# A nanobody against a PF13031 family protein

The target, a PF13031 family protein from Bacteriovoracales, or possibly one domain of it: MTFRQITNVQKDINDNIIGVCNSGNYWSPRRATEVISDIKSGNYDYFVNVNGKKVDVLVKSNGGSEYLTTAPDNYSSNNLDNLPPC

The starting binder, a 119-residue nanobody: EVQLVESGGGLVQPGGSLRLSCAASGRTFSLAEMGWFRQAPGQEREFVALILLKKGATDYSDSAKGRFTISRDNAKNTVYLQMNSLKPEDTGVYFCAALDEGWDNFEYWGQGTQVTVSS

Backbone model:
């Protein structure tokens, strides 16, 4: 299992995450749809660093649309939203 | 600990094909991924293709999709890059690379093999 750290995100005009990046890594930048596919296939795990701790990136569904989040439930922060832009 | 040796480069006309080989030796049991990168003169090294050694899943750069195929020989520690429909823009030094399990970037690199696409 290969782990990939996300350090930055790209958002569209509606603040949806459409891409992720980590400058200096061969895979960066990567489209959010490709990251979703990587996670669902089990080919890669993605994480963010929050105060020295790895927080897993999850795929969730809302109304048939899939999206990336670090929030396991509705009461948790999504650490992805707080990352700087690519 | 891991040594990578590329072969199969050469001069080919536009539209031609080449097959690159990368033989891995040493402590290869912990490798998770192998791949190919290329570098044209005056350019940064760029990703071309990778293969996950356990699952056999592959990924390609946009410029390689549809023309290049990465594969491996299960009986040998060898990874191949079949390059079809070659263009002058594909000219460069092609490097084999390998990544240990648990790492997030390629650590082992071969010396490179020259590919030249020219009339």
């Amino acid at each position: 299992m290969t782990f990939r750290q996300i350090t930055n995100v790209q958002k569209d005009i509606n603040d949806n995450i459409i891409g992720v990046c980590n400058s200096g890594n061969y895979w960066s930048p990567r489209r959010a749809t490709e990251v979703i596919s990587d996670i669902k296939s089990g080919n890669y795990d993605y994480f963010v660093n929050v105060n020295g701790k790895k927080v897993d990136v999850l795929v969730k569904s809302n109304g048939g649309s899939e999206y990336l989040t670090t929030a396991p439930d509705n009461y948790s922060s999504n650490n992805l939203d707080n990352l700087p832009p690519c | 600990e891991v040594q990578l040796v590329e072969s199969g480069g050469g001069l080919v006309q536009p539209g031609g094909s080449l097959r690159l080989s990368c033989a891995a030796s040493g402590r290869t049991f912990s490798l998770a991924e192998m791949g190919w990168f290329r570098q044209a003169p005056g350019q940064e090294r760029e990703f071309v293709a990778l293969i996950l050694l356990k699952k056999g899943a592959t990924d390609y750069s946009d410029s390689a999709k549809g023309r290049f195929t990465i594969s491996r020989d299960n009986a040998k520690n060898t990874v191949y890059l079949q390059m079809n429909s070659l263009k002058p823009e594909d000219t460069g030094v092609y490097f084999c690379a390998a990544l240990d399990e648990g790492w997030d970037n390629f650590e082992y690199w071969g010396q490179g093999t020259q590919v030249t696409v020219s009339s």

The site comprises target loop residues M1, N25, Y26, R30 and G42 to Y44, strand residues T2 to Q5 and F47, and helical residues D38 and S41. Numbering is sequential along each chain, without an antibody scheme. All structures and binding effects here are a model's predictions, not measurements.

At the start, binder F37, L50 and F106 pack on target Y26, binder L52 lies against target N43 and Y44, and binder E33 hydrogen-bonds to both tyrosines. Each step mutates the best design so far and is compared with it.

## The polar contacts at target N25 and R30

Step 1 makes N105L in CDR3, where the asparagine hydrogen-bonds to target N25. The mutant ranks lower and is set aside. The model cannot place it confidently, perhaps because leucine, though similar in size, cannot make that bond.

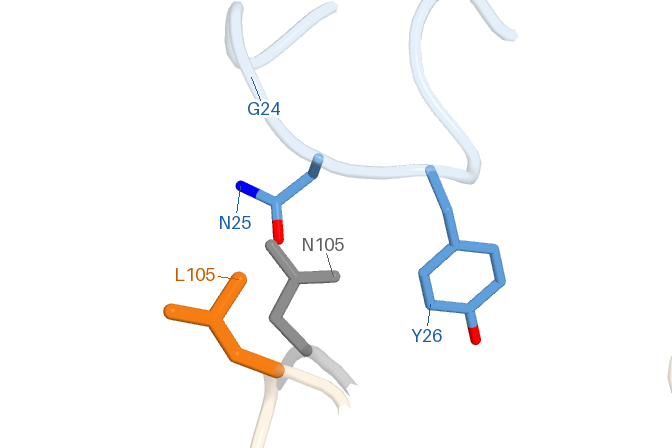
N105L near target G24, N25 and Y26, with the old side chain in gray, the new one in orange and target residues in blue. Only one of the repeated predictions is pictured each time, with dashes for its possible hydrogen bonds; the description keeps to bonds found in a majority of the models.

Step 2 combines N105T with D59Y, which replaces a CDR2 aspartate that forms a salt bridge with target R30. This design is predicted to bind worse and is dropped. No reliable pose emerges. Losing the charge pair is a plausible cause, but either mutation could be responsible.

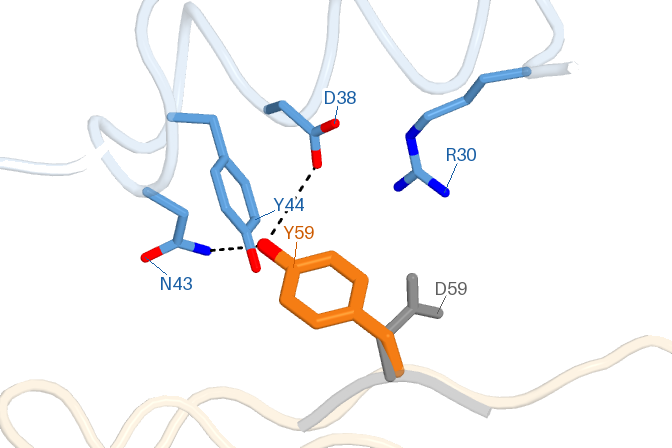
D59Y near target R30, D38, N43 and Y44.

## CDR2 and the surface at target N43 and Y44

Step 3 pairs A57S in CDR2 with L99Q in CDR3. The alanine only grazes target N43, and the leucine has no consistent target contact. The pair comes out behind in the prediction and is not kept. Its placement is uncertain, so contacts offer no explanation.

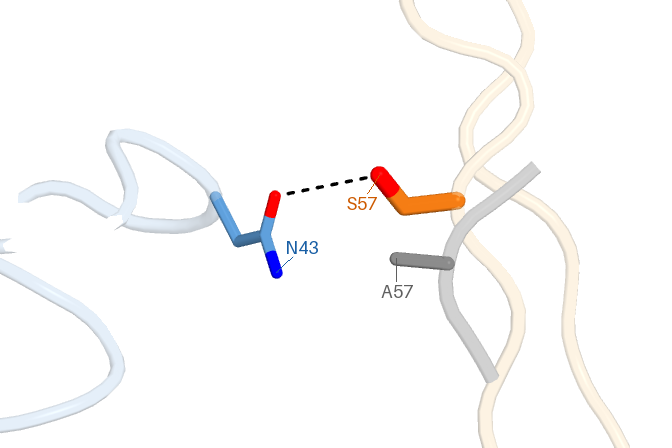
A57S beside target N43.

Step 4 makes A57S alone, at the same lightly touching alanine. It ranks about level, and the starting design stays. Serine gains a hydrogen bond to target N43 without evident benefit. The previous loss therefore probably involves L99Q, and the leucine may help shape CDR3.

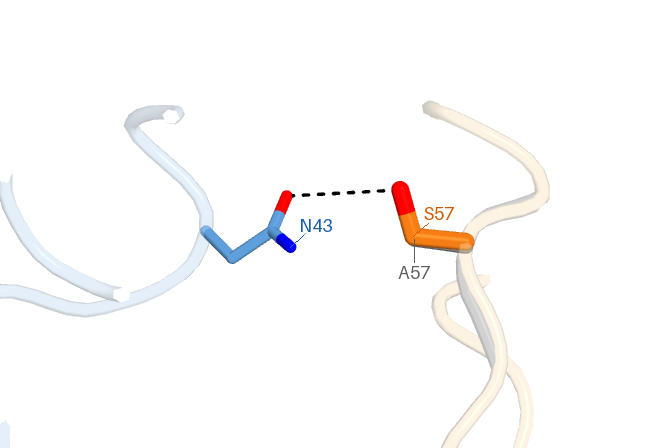
The single mutation A57S beside target N43.

Step 5 makes A57Y together with L50V, which shortens a CDR2 side chain resting on target Y26. The design is far more likely to bind, by the model, and becomes the best so far. V50 retains the contact, while Y57 packs on target N43 and Y44. Elsewhere, binder D104 comes to lie on target F3, and binder K65 is no longer close to the like charge of target R31. The ring plausibly covers surface that alanine leaves bare, although this step cannot divide the credit between the mutations.

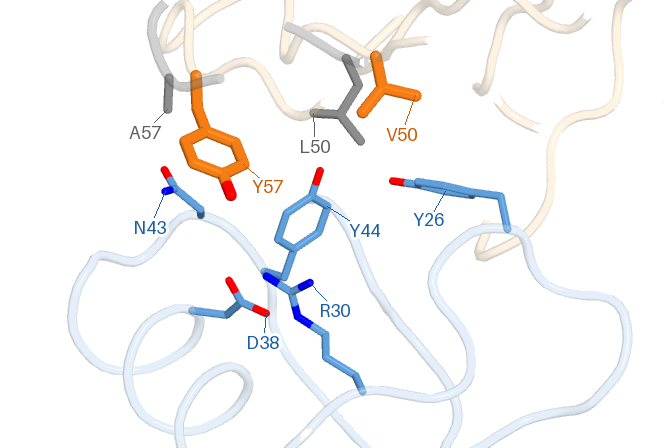
A57Y and L50V among target Y26, R30, D38, N43 and Y44.

## CDR3 and the target's N terminus

Step 6 makes E101S. The glutamate packs on target M1 and hydrogen-bonds to its backbone. Predicted binding is essentially unchanged, so E101 stays. Serine preserves the bond but loses the packing, suggesting that neither the long side chain nor its charge is essential.

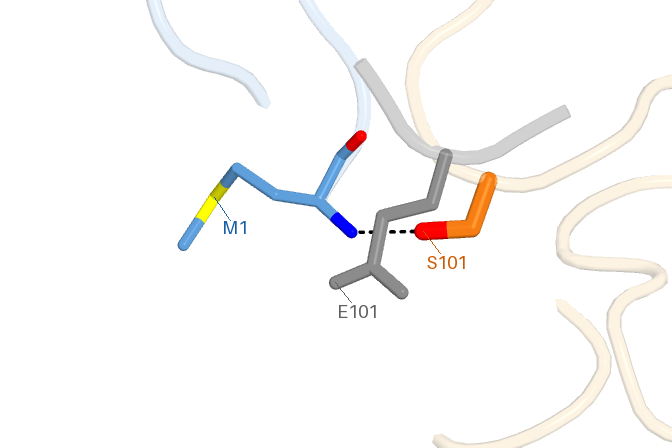
E101S beside target M1.

In step 7, W103I replaces a tryptophan that only brushes target F3. The two designs rank about equally, and the mutation is not adopted. Isoleucine makes just as little contact, so the large ring seems to contribute little.

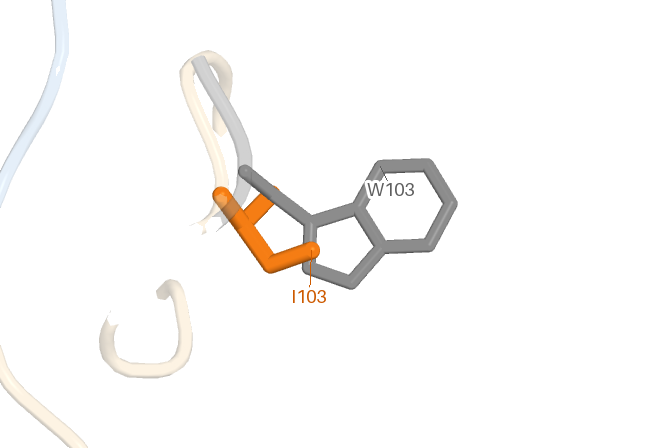
W103I, with no target residue near enough to be drawn.

## Around target Y26, R30 and Y44

Step 8 makes E33S in CDR1, where the glutamate hydrogen-bonds to target Y26 and Y44. The mutant is predicted to bind worse, and E33 is retained. Serine has no lasting target contact. Binder V50 also loses its packing on target Y26, and binder D104 its packing on target F3, although binder N105 regains its bond to target N25. Glutamate's reach probably lets it hold both tyrosines and steady the surrounding interface.

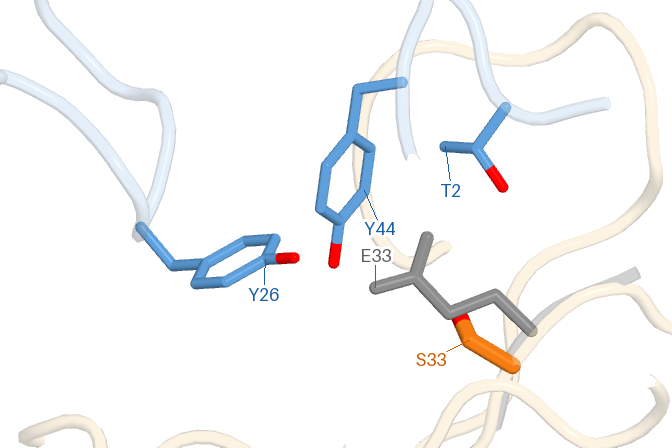
E33S near target T2, Y26 and Y44.

Step 9, Y57T, replaces the ring lying on target N43 and Y44. It ranks lower and is discarded. Threonine packs on N43 and hydrogen-bonds to it, but no longer reaches Y44. As with serine, a bond to N43 appears to be worth little, whereas the ring's broader coverage seems to matter.

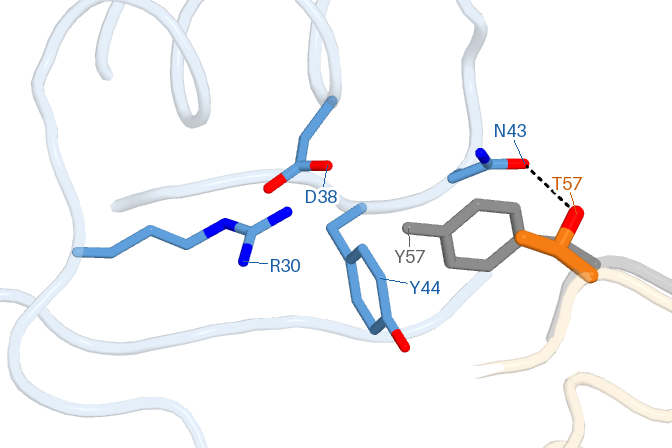
Y57T near target R30, D38, N43 and Y44.

Step 10 makes D59E, lengthening the acid paired with target R30 by one methylene group. It comes out ahead in the prediction and is carried forward. E59 forms salt bridges with both target R4 and R30, and binder W103 gains a backbone-to-backbone hydrogen bond with target F3. Reaching a second arginine apparently outweighs a new closeness to the negative charge of target D38.

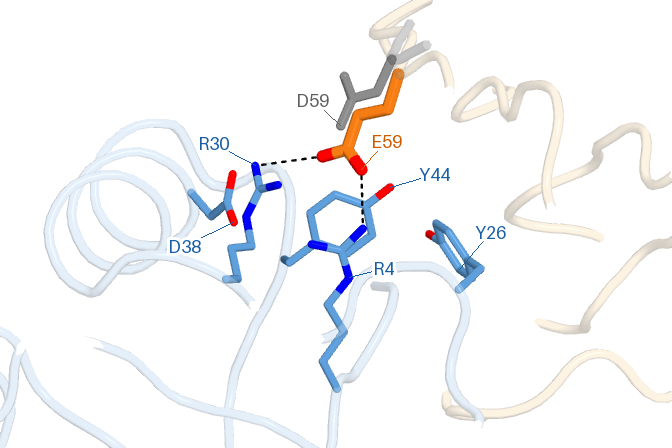
D59E among target R4, Y26, R30, D38 and Y44.

Step 11 combines V50D with E101Y. The valine packs on target Y26, and the glutamate bonds to the backbone of target M1. This design is far less likely to bind, by the model, and neither mutation is kept. It has no dependable pose. Burying a charge against the target's aromatic ring would be costly, making V50D a likely suspect, but its effect is not isolated.

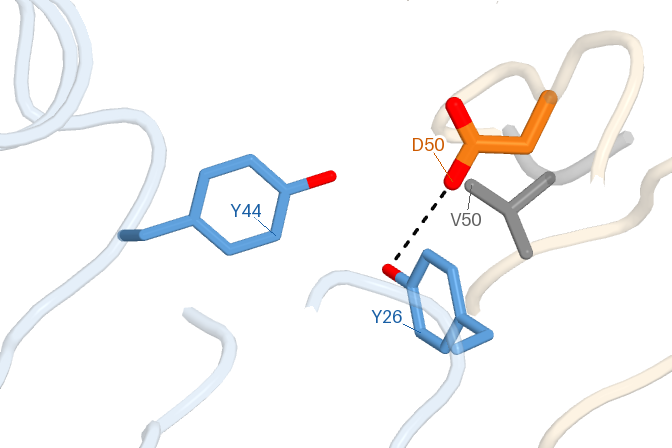
V50D near target Y26 and Y44.

Step 12 makes Y57W, enlarging the ring on target N43 and Y44. Predicted binding is worse, so tyrosine stays. Tryptophan packs on both residues, and binder K55 gains a hydrogen bond to target N43. However, binder E59 loses its salt bridge with target R4 and moves away from target D38. The bulkier ring may disturb this neighboring acid.

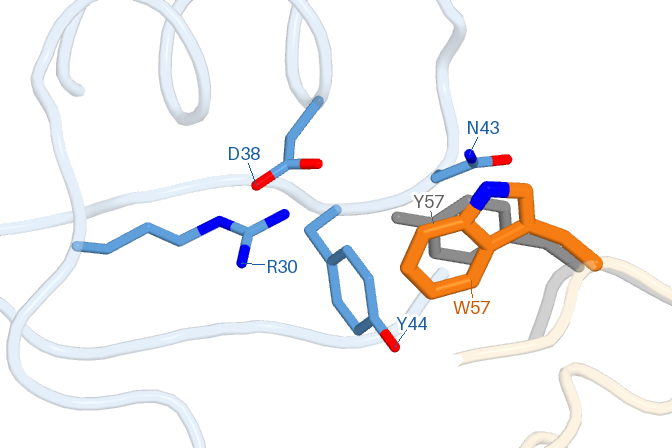
Y57W near target R30, D38, N43 and Y44.

Step 13 pairs Y57H with E101Y, changing the ring on target N43 and Y44 and the glutamate bonded to target M1. The pair ranks lower and is set aside. H57 packs on both of its predecessor's partners and hydrogen-bonds to N43, but binder E33 stops packing on Y44. Y101 touches M1 without the backbone bond. Either loss could matter. Because E101Y permits a defined pose here, suspicion for the much larger drop in step 11 falls further on V50D.

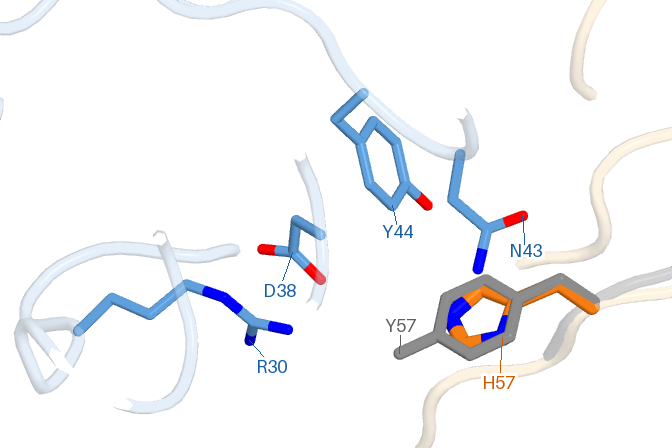
Y57H near target R30, D38, N43 and Y44.

## The strand face at target F3 and F47

Step 14 makes D104T and Y57A. The CDR3 aspartate packs on target F3 and F47, and the tyrosine on target N43 and Y44. The design comes out behind in the prediction and is dropped. T104 keeps both contacts, whereas A57 only skims N43, and binder K55 settles against target G42 and N43. Removing the ring is the likelier cause, consistent with Y57T, though D104T may contribute.

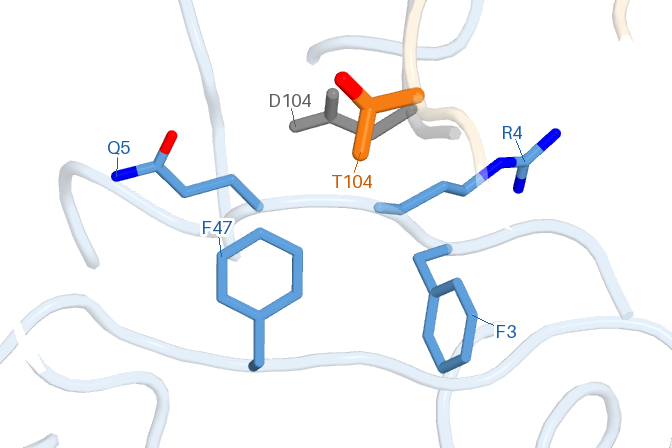
D104T near target F3, R4, Q5 and F47.

Step 15 makes W103E at a residue whose backbone hydrogen-bonds to that of target F3. The mutant is predicted to bind better and becomes the best design so far. Glutamate keeps the same bond and adds no contact, so the contacts do not explain the gain. A charged side chain may suit an exposed position better than hydrophobic tryptophan or isoleucine.

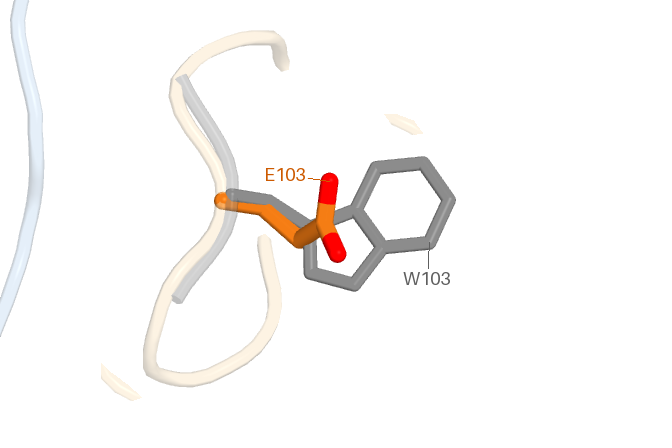
W103E, with no target residue close enough to appear.

Step 16 combines G102R with D104L. The glycine makes a backbone-to-backbone hydrogen bond with target M1, and the aspartate packs on target F3 and F47. The ranking hardly moves, and neither mutation is adopted. L104 keeps both contacts, but R102 has no stable partner. Binder E101 lets go of target M1 and binder L99 of target T2, while binder K55 gains packing on target N43. Leucine may suit the two phenylalanines well enough to offset these losses, or the lost contacts may matter little.

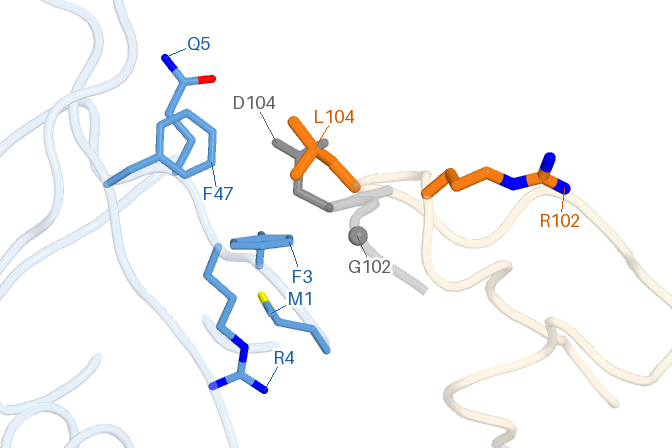
D104L and G102R near target M1, F3, R4, Q5 and F47.

## What this target wants from a binder

The best design overall carries L50V, A57Y, D59E and W103E: EVQLVESGGGLVQPGGSLRLSCAASGRTFSLAEMGWFRQAPGQEREFVAVILLKKGYTEYSDSAKGRFTISRDNAKNTVYLQMNSLKPEDTGVYFCAALDEGEDNFEYWGQGTQVTVSS

It ranks far higher than the starting design, and its predicted interface is confident.

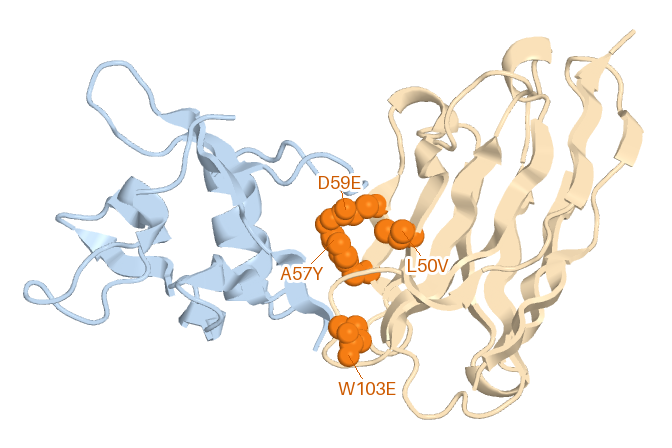
The final complex, with the target in pale blue, the binder in pale orange and side chains that differ from the start as orange spheres.

The predictions favor an interface built around target Y26 and Y44. Binder E33 bonds to both, and hydrophobic binder residues F37, F47, V50 and F106 pack on Y26. Binder L52 and Y57 cover target N43 and Y44, with tyrosine preferred at 57 over the smaller threonine or the bulkier tryptophan. At binder position 59, glutamate is favored, probably because it reaches both target R4 and R30.

CDR3 lies along the target's N terminus, with backbone bonds from binder G102 and E103 to target M1 and F3. Glutamate is favored at 103, serine is tolerated at 101, and the residue at 104 packs on target F3 and F47 whether it is aspartate, threonine or leucine.

The predictions argue against shortening binder E33 to serine or removing the ring at 57, and against leucine at 105 in the starting design. With less certainty, since these mutations come in pairs, they also disfavor a charge at binder position 50, glutamine at 99 and loss of the acid at 59.